Side-chain substitutions in a nanobody against a helix-turn-helix protein

The target is a DNA-binding helix-turn-helix protein from Mobiluncus curtisii.

Target sequence: MDMEIVETPVDTPEKFGQLIRMRRVIFDYTQENLAEKAGVSRMAIKRLEAGNPNVRLDTALKAAQAVGVPLPTILEGNPK

Starting nanobody, numbered sequentially along the chain: EVQLVESGGGLVQAGGSLRLSCVASGINASIKNGAWYRQPPGNERDWVATIYGEKLKYADSVKGRFTVSRDNAKNTLYLQMNSLEPEDTATYYCWDKRRLIWGQGTLVTVSS

Predicted complex (target, then binder):
């Protein structure tokens, strides 16, 4: 679905949250729909999308999978 | 480095209209997929509208009143705001998906 590549490393909670929100909106999910699909609370999705640095890694991984982000590939990118 | 600059904000009476612009500038500047957000005074930045390819998405609070669009030749995103209400008062920010960057914001004040 997402054909445009992000041209910056997704290396902060803010950037990650912005990407998740964009994909959620494109898929026509509410935050509640995404929360249900990801198996987390709506508040966890809200904090994730806002870039809260205290969001659990488990939450971030589940949300990314729910909107089709191939996390292992992104997280394991070449170190620079 | 690409920068986003919003413009078109100002003071307007309730019921009025404004068109905001977001110009991408810099080496290889282009803006294709992006969004508008707004931050009301003393509040968090809230999502307003998204343009992604041919998909246009809007927050419920602005549907039917706001329209997002793009002019590729000018590297510009627009937000047309009609039937403005005092609750639309906020600093409006443009966001570029390709680079995950924000503009500096443009203030919109809607008086009753």
């Amino acid at each position: 679905m997402d054909m445009e590549i992000v041209e910056t490393p997704v290396d902060t909670p803010e950037k990650f949250g912005q990407l998740i929100r964009m994909r959620r909106v494109i898929f026509d999910y509410t935050q509640e729909n995404l929360a249900e699909k990801a198996g987390v609370s709506r508040m966890a999705i809200k904090r994730l999308e806002a870039g809260n640095p205290n969001v659990r890694l488990d939450t971030a991984l589940k949300a990314a999978q729910a909107v089709g982000v191939p996390l292992p590939t992104i997280l394991e990118g070449n170190p620079k | 480095e690409v920068q986003l600059v919003e413009s078109g904000g100002g003071l307007v009476q309730a019921g009025g209209s404004l068109r905001l612009s977001c110009v991408a500038s810099g080496i290889n500047a282009s803006i294709k997929n992006g969004a508008w957000y707004r931050q009301p005074p003393g509040n968090e930045r809230d999502w307003v509208a998204t343009i992604y390819g041919e998909k246009l998405k809007y927050a419920d609070s602005v549907k039917g009143r706001f329209t997002v669009s793009r002019d590729n030749a000018k590297n510009t995103l627009y937000l047309q705001m009609n039937s403005l209400e005092p609750e639309d008062t906020a600093t409006y920010y443009c966001w570029d998906k390709r680079r995950l960057i924000w503009g500096q914001g443009t203030l919109v004040t809607v008086s009753s």

All structures and binding outcomes here are computational predictions, and none has been measured.

1. With arginine in place of Tyr52 and serine in place of Arg99, predicted binding is severely impaired relative to the starting design. The binder's Tyr52, in CDR2, ordinarily rests against target Met22 and Ile26, while Arg99, in CDR3, only grazes target Glu7 and Thr8. No reliable pose emerges for the variant. Putting a charge against a nonpolar patch is a plausible cause, though the two substitutions cannot be judged separately.

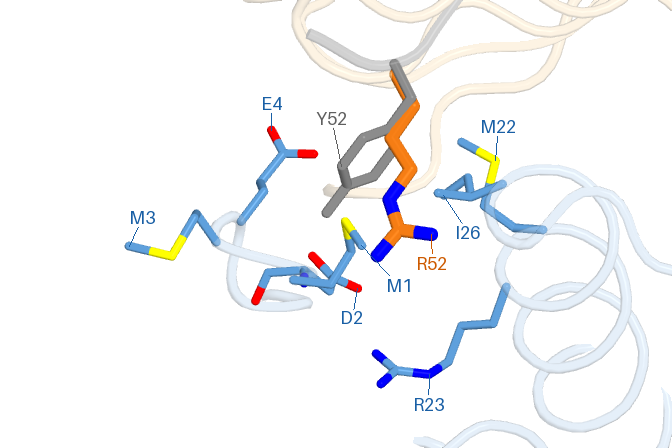
Arginine in place of Tyr52, overlaid on the earlier pose near target Met22 and Ile26, with the old side chain gray, the new one orange and target residues blue. The close-ups each come from a single predicted structure, whose polar contacts are dashed; only those that persist from model to model count as bonds in the text.

2. The binder bearing tyrosine in place of Lys97 and isoleucine in place of Leu100, both in CDR3, is predicted to hold the target far better than the starting design. Lys97 lies against target Val6 and Met22 and hydrogen-bonds to the backbone of Glu4. Tyr97 gives up that bond but covers target Glu4, Val6, Leu19, Met22 and Ile26 and hydrogen-bonds to Arg23, as suits a broad ring with a polar tip. Ile100 keeps leucine's contacts with target Val6, Thr8 and Lys15 and adds Gln18. Either may contribute, and both are carried forward.

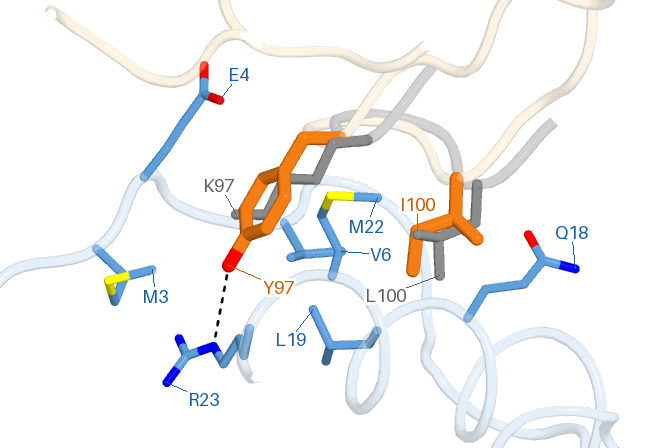
Tyrosine in place of Lys97 and isoleucine in place of Leu100, with target Val6, Gln18, Leu19, Met22 and Arg23.

3. A variant carrying lysine in place of Asn33, in CDR1, falls far below the best design so far in predicted binding. Asparagine's hydrogen bond to target Glu4 gives way to packing and a salt bridge. However, the binder's Ala35, Tyr97 and Arg98 lose their packing on target Met22, Ile26 and Glu4, respectively. The long side chain seems to gain its charge pairing at the expense of the surrounding fit, and Asn33 stays.

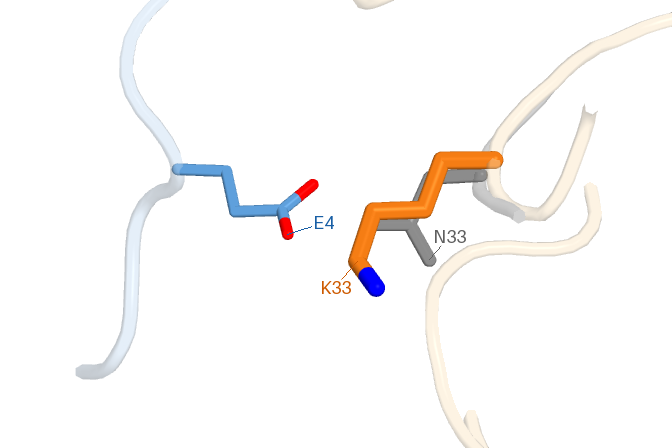
Lysine in place of Asn33, beside target Glu4.

4. What alanine in place of Thr50 and lysine in place of Trp95 produce is much weaker predicted binding, with no dependable pose. In the best design so far, Thr50 of CDR2 and Trp95 of CDR3 both lean on target Met22, and the tryptophan also packs against and hydrogen-bonds to target Gln18. Shrinking one side chain and exchanging the other's ring for a flexible cation probably strips cover from the methionine. Neither substitution is kept.

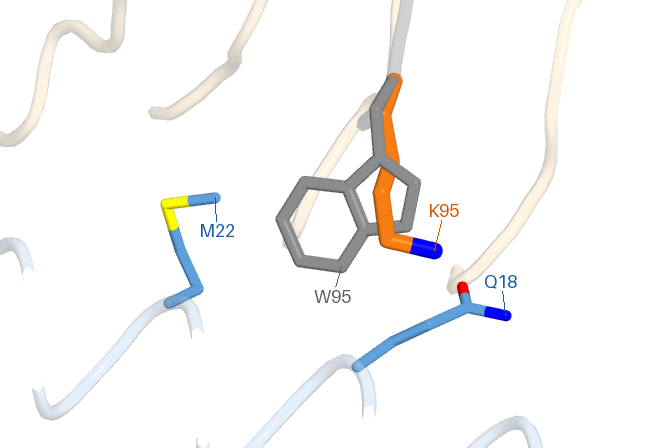
Lysine in place of Trp95, overlaid on the earlier pose near target Gln18 and Met22.

5. Asparagine in place of Lys32, together with leucine in place of Ile100, weakens predicted affinity. Binder position 32, in CDR1, scarcely reaches target Glu4 with either residue. The clearer change is at 100, where leucine misses target Gln18, and the binder's Tyr97 also slips off target Ile26. This suggests that isoleucine's shape fits better, although an effect of Asn32 is not excluded. The pair is dropped.

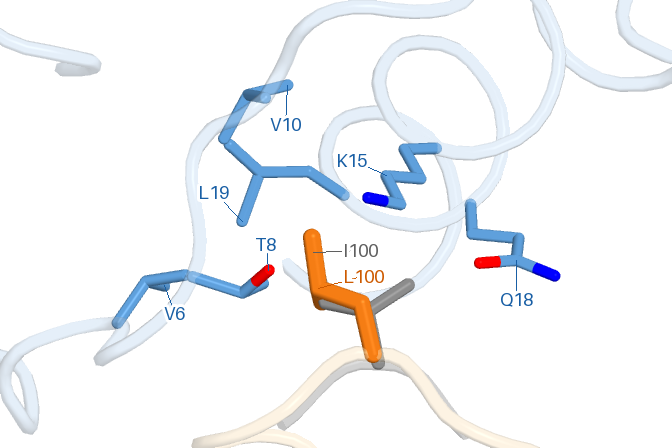
Leucine in place of Ile100, among target Val6, Thr8, Lys15 and Gln18.

6. With glutamate in place of Tyr52, predicted binding is greatly impaired. In the best design so far, this tyrosine lies against target Met3, Glu4 and Ile26 and hydrogen-bonds to the Glu4 backbone. The variant has no trustworthy pose. Glutamate removes the ring and would bring negative charge near an acidic stretch of the target. Since arginine also fares poorly here, albeit in a pair, loss of the uncharged aromatic surface is a reasonable common explanation. Tyr52 remains.

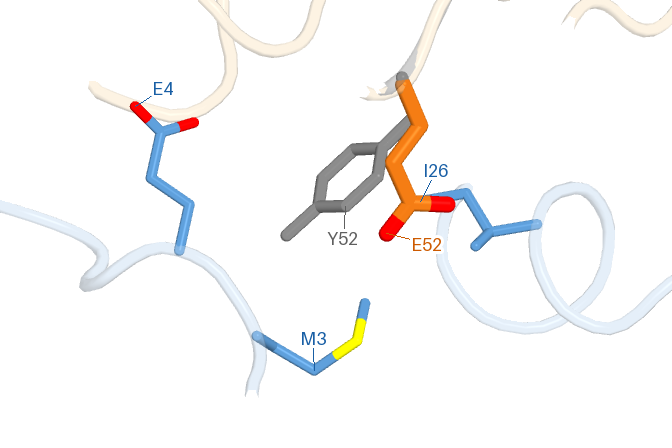
Glutamate in place of Tyr52, overlaid on the earlier pose near target Met3, Glu4 and Ile26.

7. The binder bearing threonine in place of Asn33 is expected to grip the target better than the best design so far. Threonine preserves the hydrogen bond to target Glu4 and adds one involving the backbone. The binder's Lys32 now packs on that glutamate and Lys57 on target Ile26, although Tyr52 loses its contact with target Met3 and its bond to the Glu4 backbone. A short polar side chain appears to let CDR1 settle against Glu4. Thr33 is carried forward.

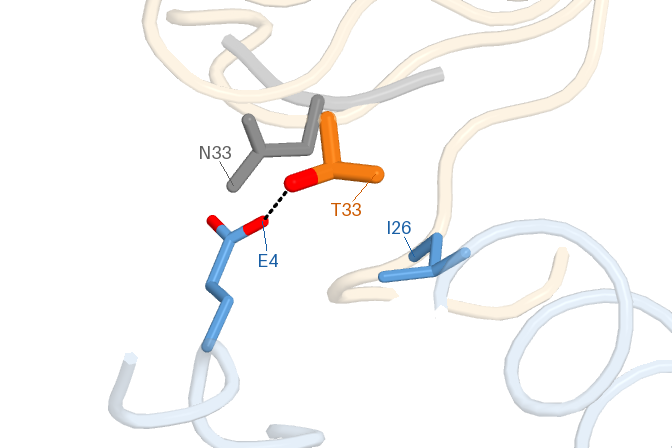
Threonine in place of Asn33, with target Glu4 and Ile26.

8. A variant carrying glycine in place of Ala35 and valine in place of Ile100 is predicted to bind far less well than the best design so far. Position 35, in CDR1, makes only marginal contact with target Met22 before or after, and Val100 falls short of target Gln18. The binder's Tyr37 also leaves target Arg21 and Met22, and Trp95 loses its hydrogen bond to Gln18. Trimming two side chains may loosen the fit along this target helix, and both substitutions are discarded.

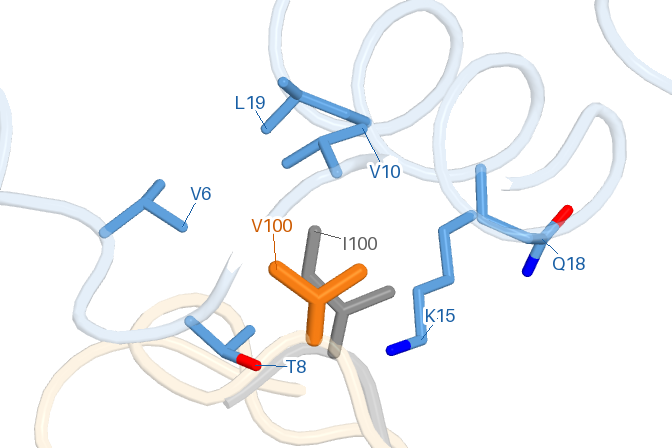
Valine in place of Ile100, with target Val6, Thr8, Lys15 and Gln18.

9. Serine in place of Glu54 produces essentially unaltered predicted binding. Neither side chain at this CDR2 position makes a lasting contact with the target, which is consistent with the charge mattering little. The best design so far keeps Glu54.

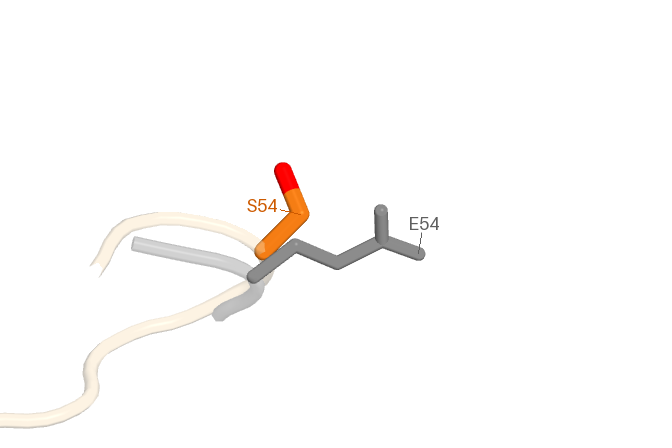
Serine in place of Glu54, with no target residue near enough to be drawn.

10. Threonine in place of Arg98, with leucine in place of Ile100, sharply weakens predicted affinity. Arg98, in CDR3, forms salt bridges with target Glu4 and Glu7. Threonine retains the main-chain hydrogen bond to Glu7 and hydrogen-bonds to Glu4, but offsets neither charge, and the binder's Asp96 now sits close to the like-charged Glu4. Leu100 again misses target Gln18. Poorer electrostatics and poorer packing may both contribute, and neither substitution is adopted.

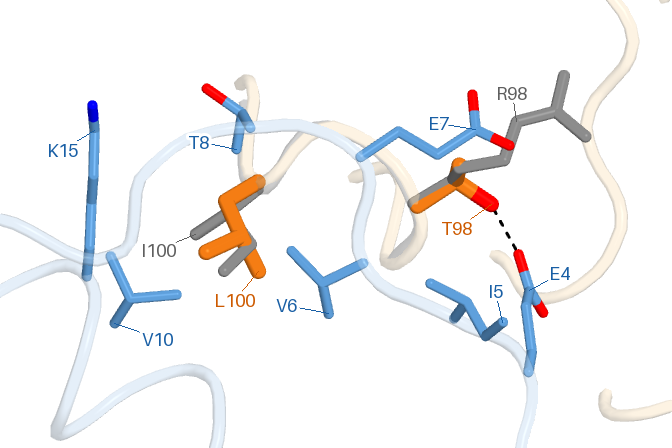
Threonine in place of Arg98 and leucine in place of Ile100, with target Glu4, Val6, Glu7, Thr8 and Lys15.

11. With proline in place of Thr33 and phenylalanine in place of Tyr52, predicted binding is strongly impaired. Proline has neither a hydroxyl nor a backbone NH, and it merely packs on target Glu4 where threonine forms hydrogen bonds. Phe52 still reaches target Ile26, exchanging Met1 for Met3 and Glu4. The binder's Lys32 and Arg98 lose their hold on Glu4, while Arg99 gains a salt bridge to target Glu7. The disrupted bonding around Glu4 is a likely cause, but neither substitution is tested alone, and both are dropped.

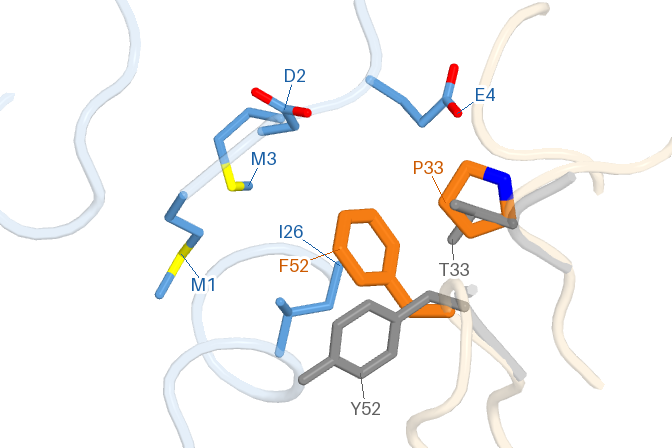
Phenylalanine in place of Tyr52 and proline in place of Thr33, with target Met1, Met3, Glu4 and Ile26.

12. The binder bearing serine in place of Glu54 and leucine in place of Arg99 is predicted to bind better than the best design so far. Ser54 stays clear of the target and makes no apparent difference alone in variant 9, so the gain probably comes from leucine. Whereas Arg99 only brushes target Thr8, Leu99 packs on target Glu7, presumably against the nonpolar stem of its side chain. The advantage holds even though the binder's Arg98 loses its salt bridge to target Glu4. Both substitutions are carried forward.

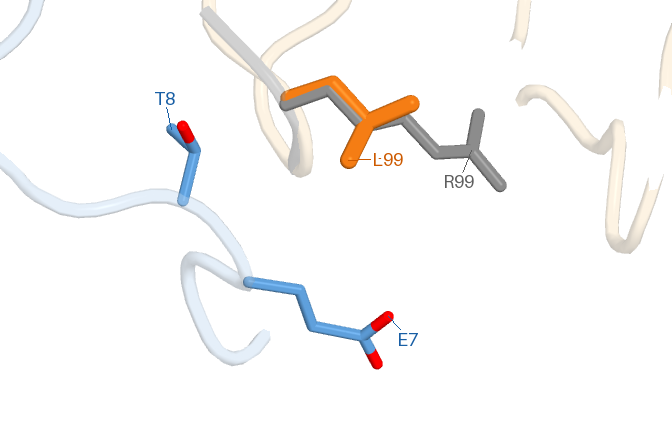
Leucine in place of Arg99, beside target Glu7 and Thr8.

13. A variant carrying valine in place of Ile100 roughly matches the best design so far in predicted binding. Valine loses target Val6 but keeps Thr8, Lys15 and, this time, Gln18, and both it and the binder's Trp95 gain target Leu19. A smaller branched side chain therefore seems acceptable. That casts suspicion on Gly35 in variant 8, although the two backgrounds differ. Ile100 is retained.

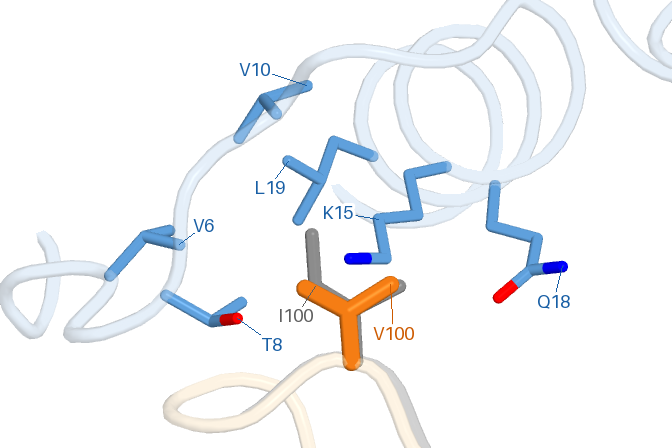
Valine in place of Ile100, with target Val6, Thr8, Lys15, Gln18 and Leu19.

14. What asparagine in place of Thr33 and alanine in place of Tyr97 produce is weaker predicted binding. Asn33 still hydrogen-bonds to target Glu4 but lacks the additional backbone bond. Alanine makes only glancing contacts where tyrosine covers target Met3, Glu4, Val6, Leu19 and Met22 and bonds to Arg23. The binder's Tyr37 and Thr50 also leave Met22, though Tyr52 moves onto it. Asparagine is already the poorer option in variant 7, so the missing ring cannot take all the blame. Thr33 and Tyr97 stay.

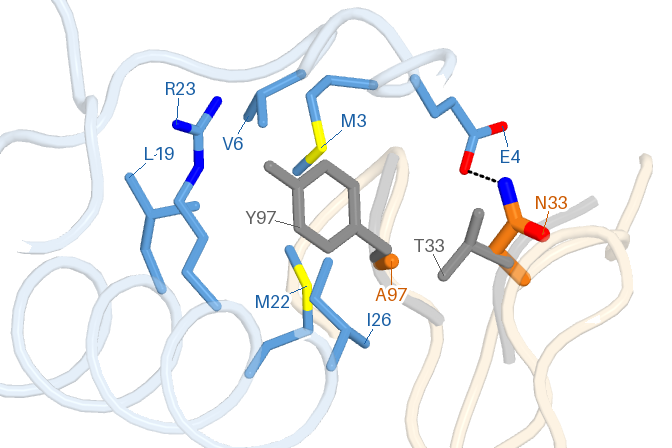
Alanine in place of Tyr97 and asparagine in place of Thr33, with target Glu4, Val6, Leu19, Met22 and Arg23.

15. Lysine in place of Leu99 lowers predicted affinity. Lysine keeps the packing on target Glu7 and adds a salt bridge to it, while the binder's Arg98 regains its bridge to target Glu4 and Tyr52 bonds to the backbone of target Asp2. These contacts do not explain the decline. One possibility is that the new pairings fail to repay the cost of removing water from charged groups. Leu99 is kept.

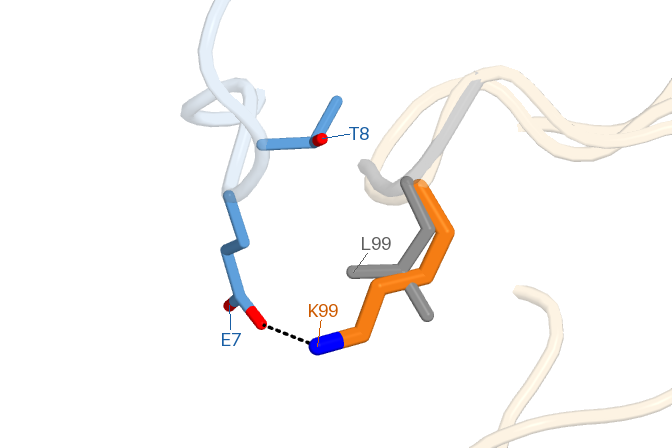
Lysine in place of Leu99, beside target Glu7 and Thr8.

16. With valine in place of Arg98 and phenylalanine in place of Leu99, predicted binding is impaired. Val98 preserves the packing on target Glu4 and Glu7 and the main-chain bond to Glu7, and Phe99 lies on Glu7 as leucine does. The evident loss is arginine's salt bridge to Glu7. As in variant 10, this points to a preference for positive charge at 98, but in both cases a second substitution clouds the inference. The pair is set aside.

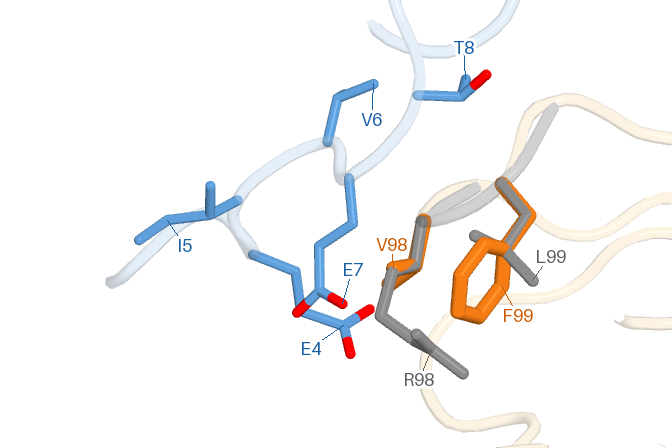
Valine in place of Arg98 and phenylalanine in place of Leu99, with target Glu4 and Glu7.

17. The binder bearing lysine in place of Ile100 is expected to bind far worse than the best design so far, and no credible pose is found. Isoleucine nestles among target Val6, Thr8, Lys15 and Gln18. Lysine would bring a charge into this close-packed site, next to the target's own Lys15, so both burial and repulsion may count against it. Ile100 remains.

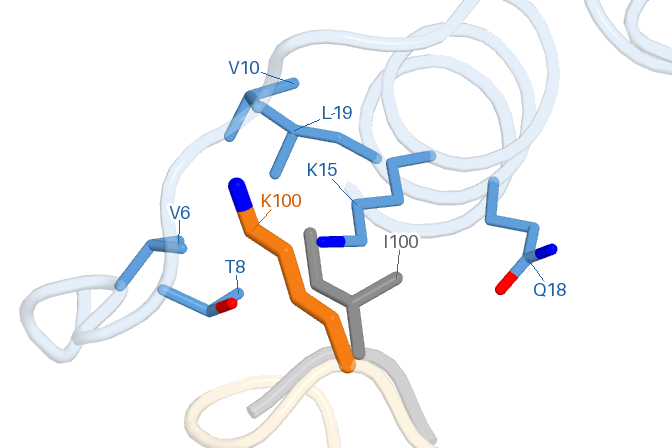
Lysine in place of Ile100, overlaid on the earlier pose near target Val6, Thr8, Lys15 and Gln18.

18. A variant carrying isoleucine in place of Thr33 trails the best design so far in predicted binding. Isoleucine shares threonine's branching but lacks its hydroxyl. It packs on target Glu4 and Ile26, the hydrogen bonds to Glu4 disappear, and the binder's Tyr97 loses target Met3. Added nonpolar contact apparently cannot replace polar bonding here, and Thr33 stays.

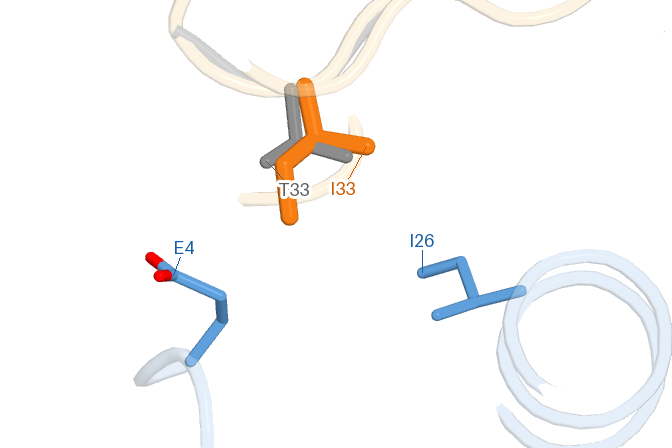
Isoleucine in place of Thr33, with target Glu4 and Ile26.

The best design overall is variant 12, which is predicted to bind far better than the starting nanobody and has a confidently modelled interface. It differs from the start by Thr33, Ser54, Tyr97, Leu99 and Ile100.

Final sequence: EVQLVESGGGLVQAGGSLRLSCVASGINASIKTGAWYRQPPGNERDWVATIYGSKLKYADSVKGRFTVSRDNAKNTLYLQMNSLEPEDTATYYCWDYRLIIWGQGTLVTVSS

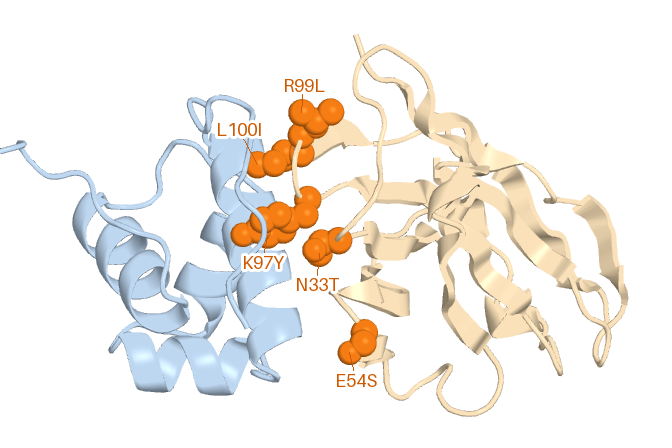
The whole final complex, with the target pale blue, the binder pale orange and the side chains that differ from the start as orange spheres.

The predictions favor a binder that covers two neighboring surfaces of this target. On the helix running through target Gln18, Leu19, Met22 and Ile26, they favor large, uncharged side chains. The binder's Tyr97 reaches from this helix to the target's N-terminal loop and hydrogen-bonds to Arg23, Trp95 engages Gln18 and Met22, and Tyr52 covers Ile26. Binder position 100 suits a compact, branched hydrophobic residue, either isoleucine or valine. Around these, the binder's Tyr37, Trp47, Thr50 and Trp102 add packing, and Lys57 pairs with target Asp28.

Along the acidic N-terminal loop, the predictions favor threonine at binder position 33 to hydrogen-bond with target Glu4, probably arginine at 98 to pair with target Glu7, and leucine at 99 to pack against that same glutamate. Position 54 accepts either glutamate or serine. The predictions disfavor charged residues at 52 and 100 and long or nonpolar ones at 33, and, on less direct evidence, lysine at 95 and smaller side chains at 35, 50 and 97. An extra salt bridge is not in itself a reason to substitute, since lysine forms one at both 33 and 99 and lowers predicted affinity each time.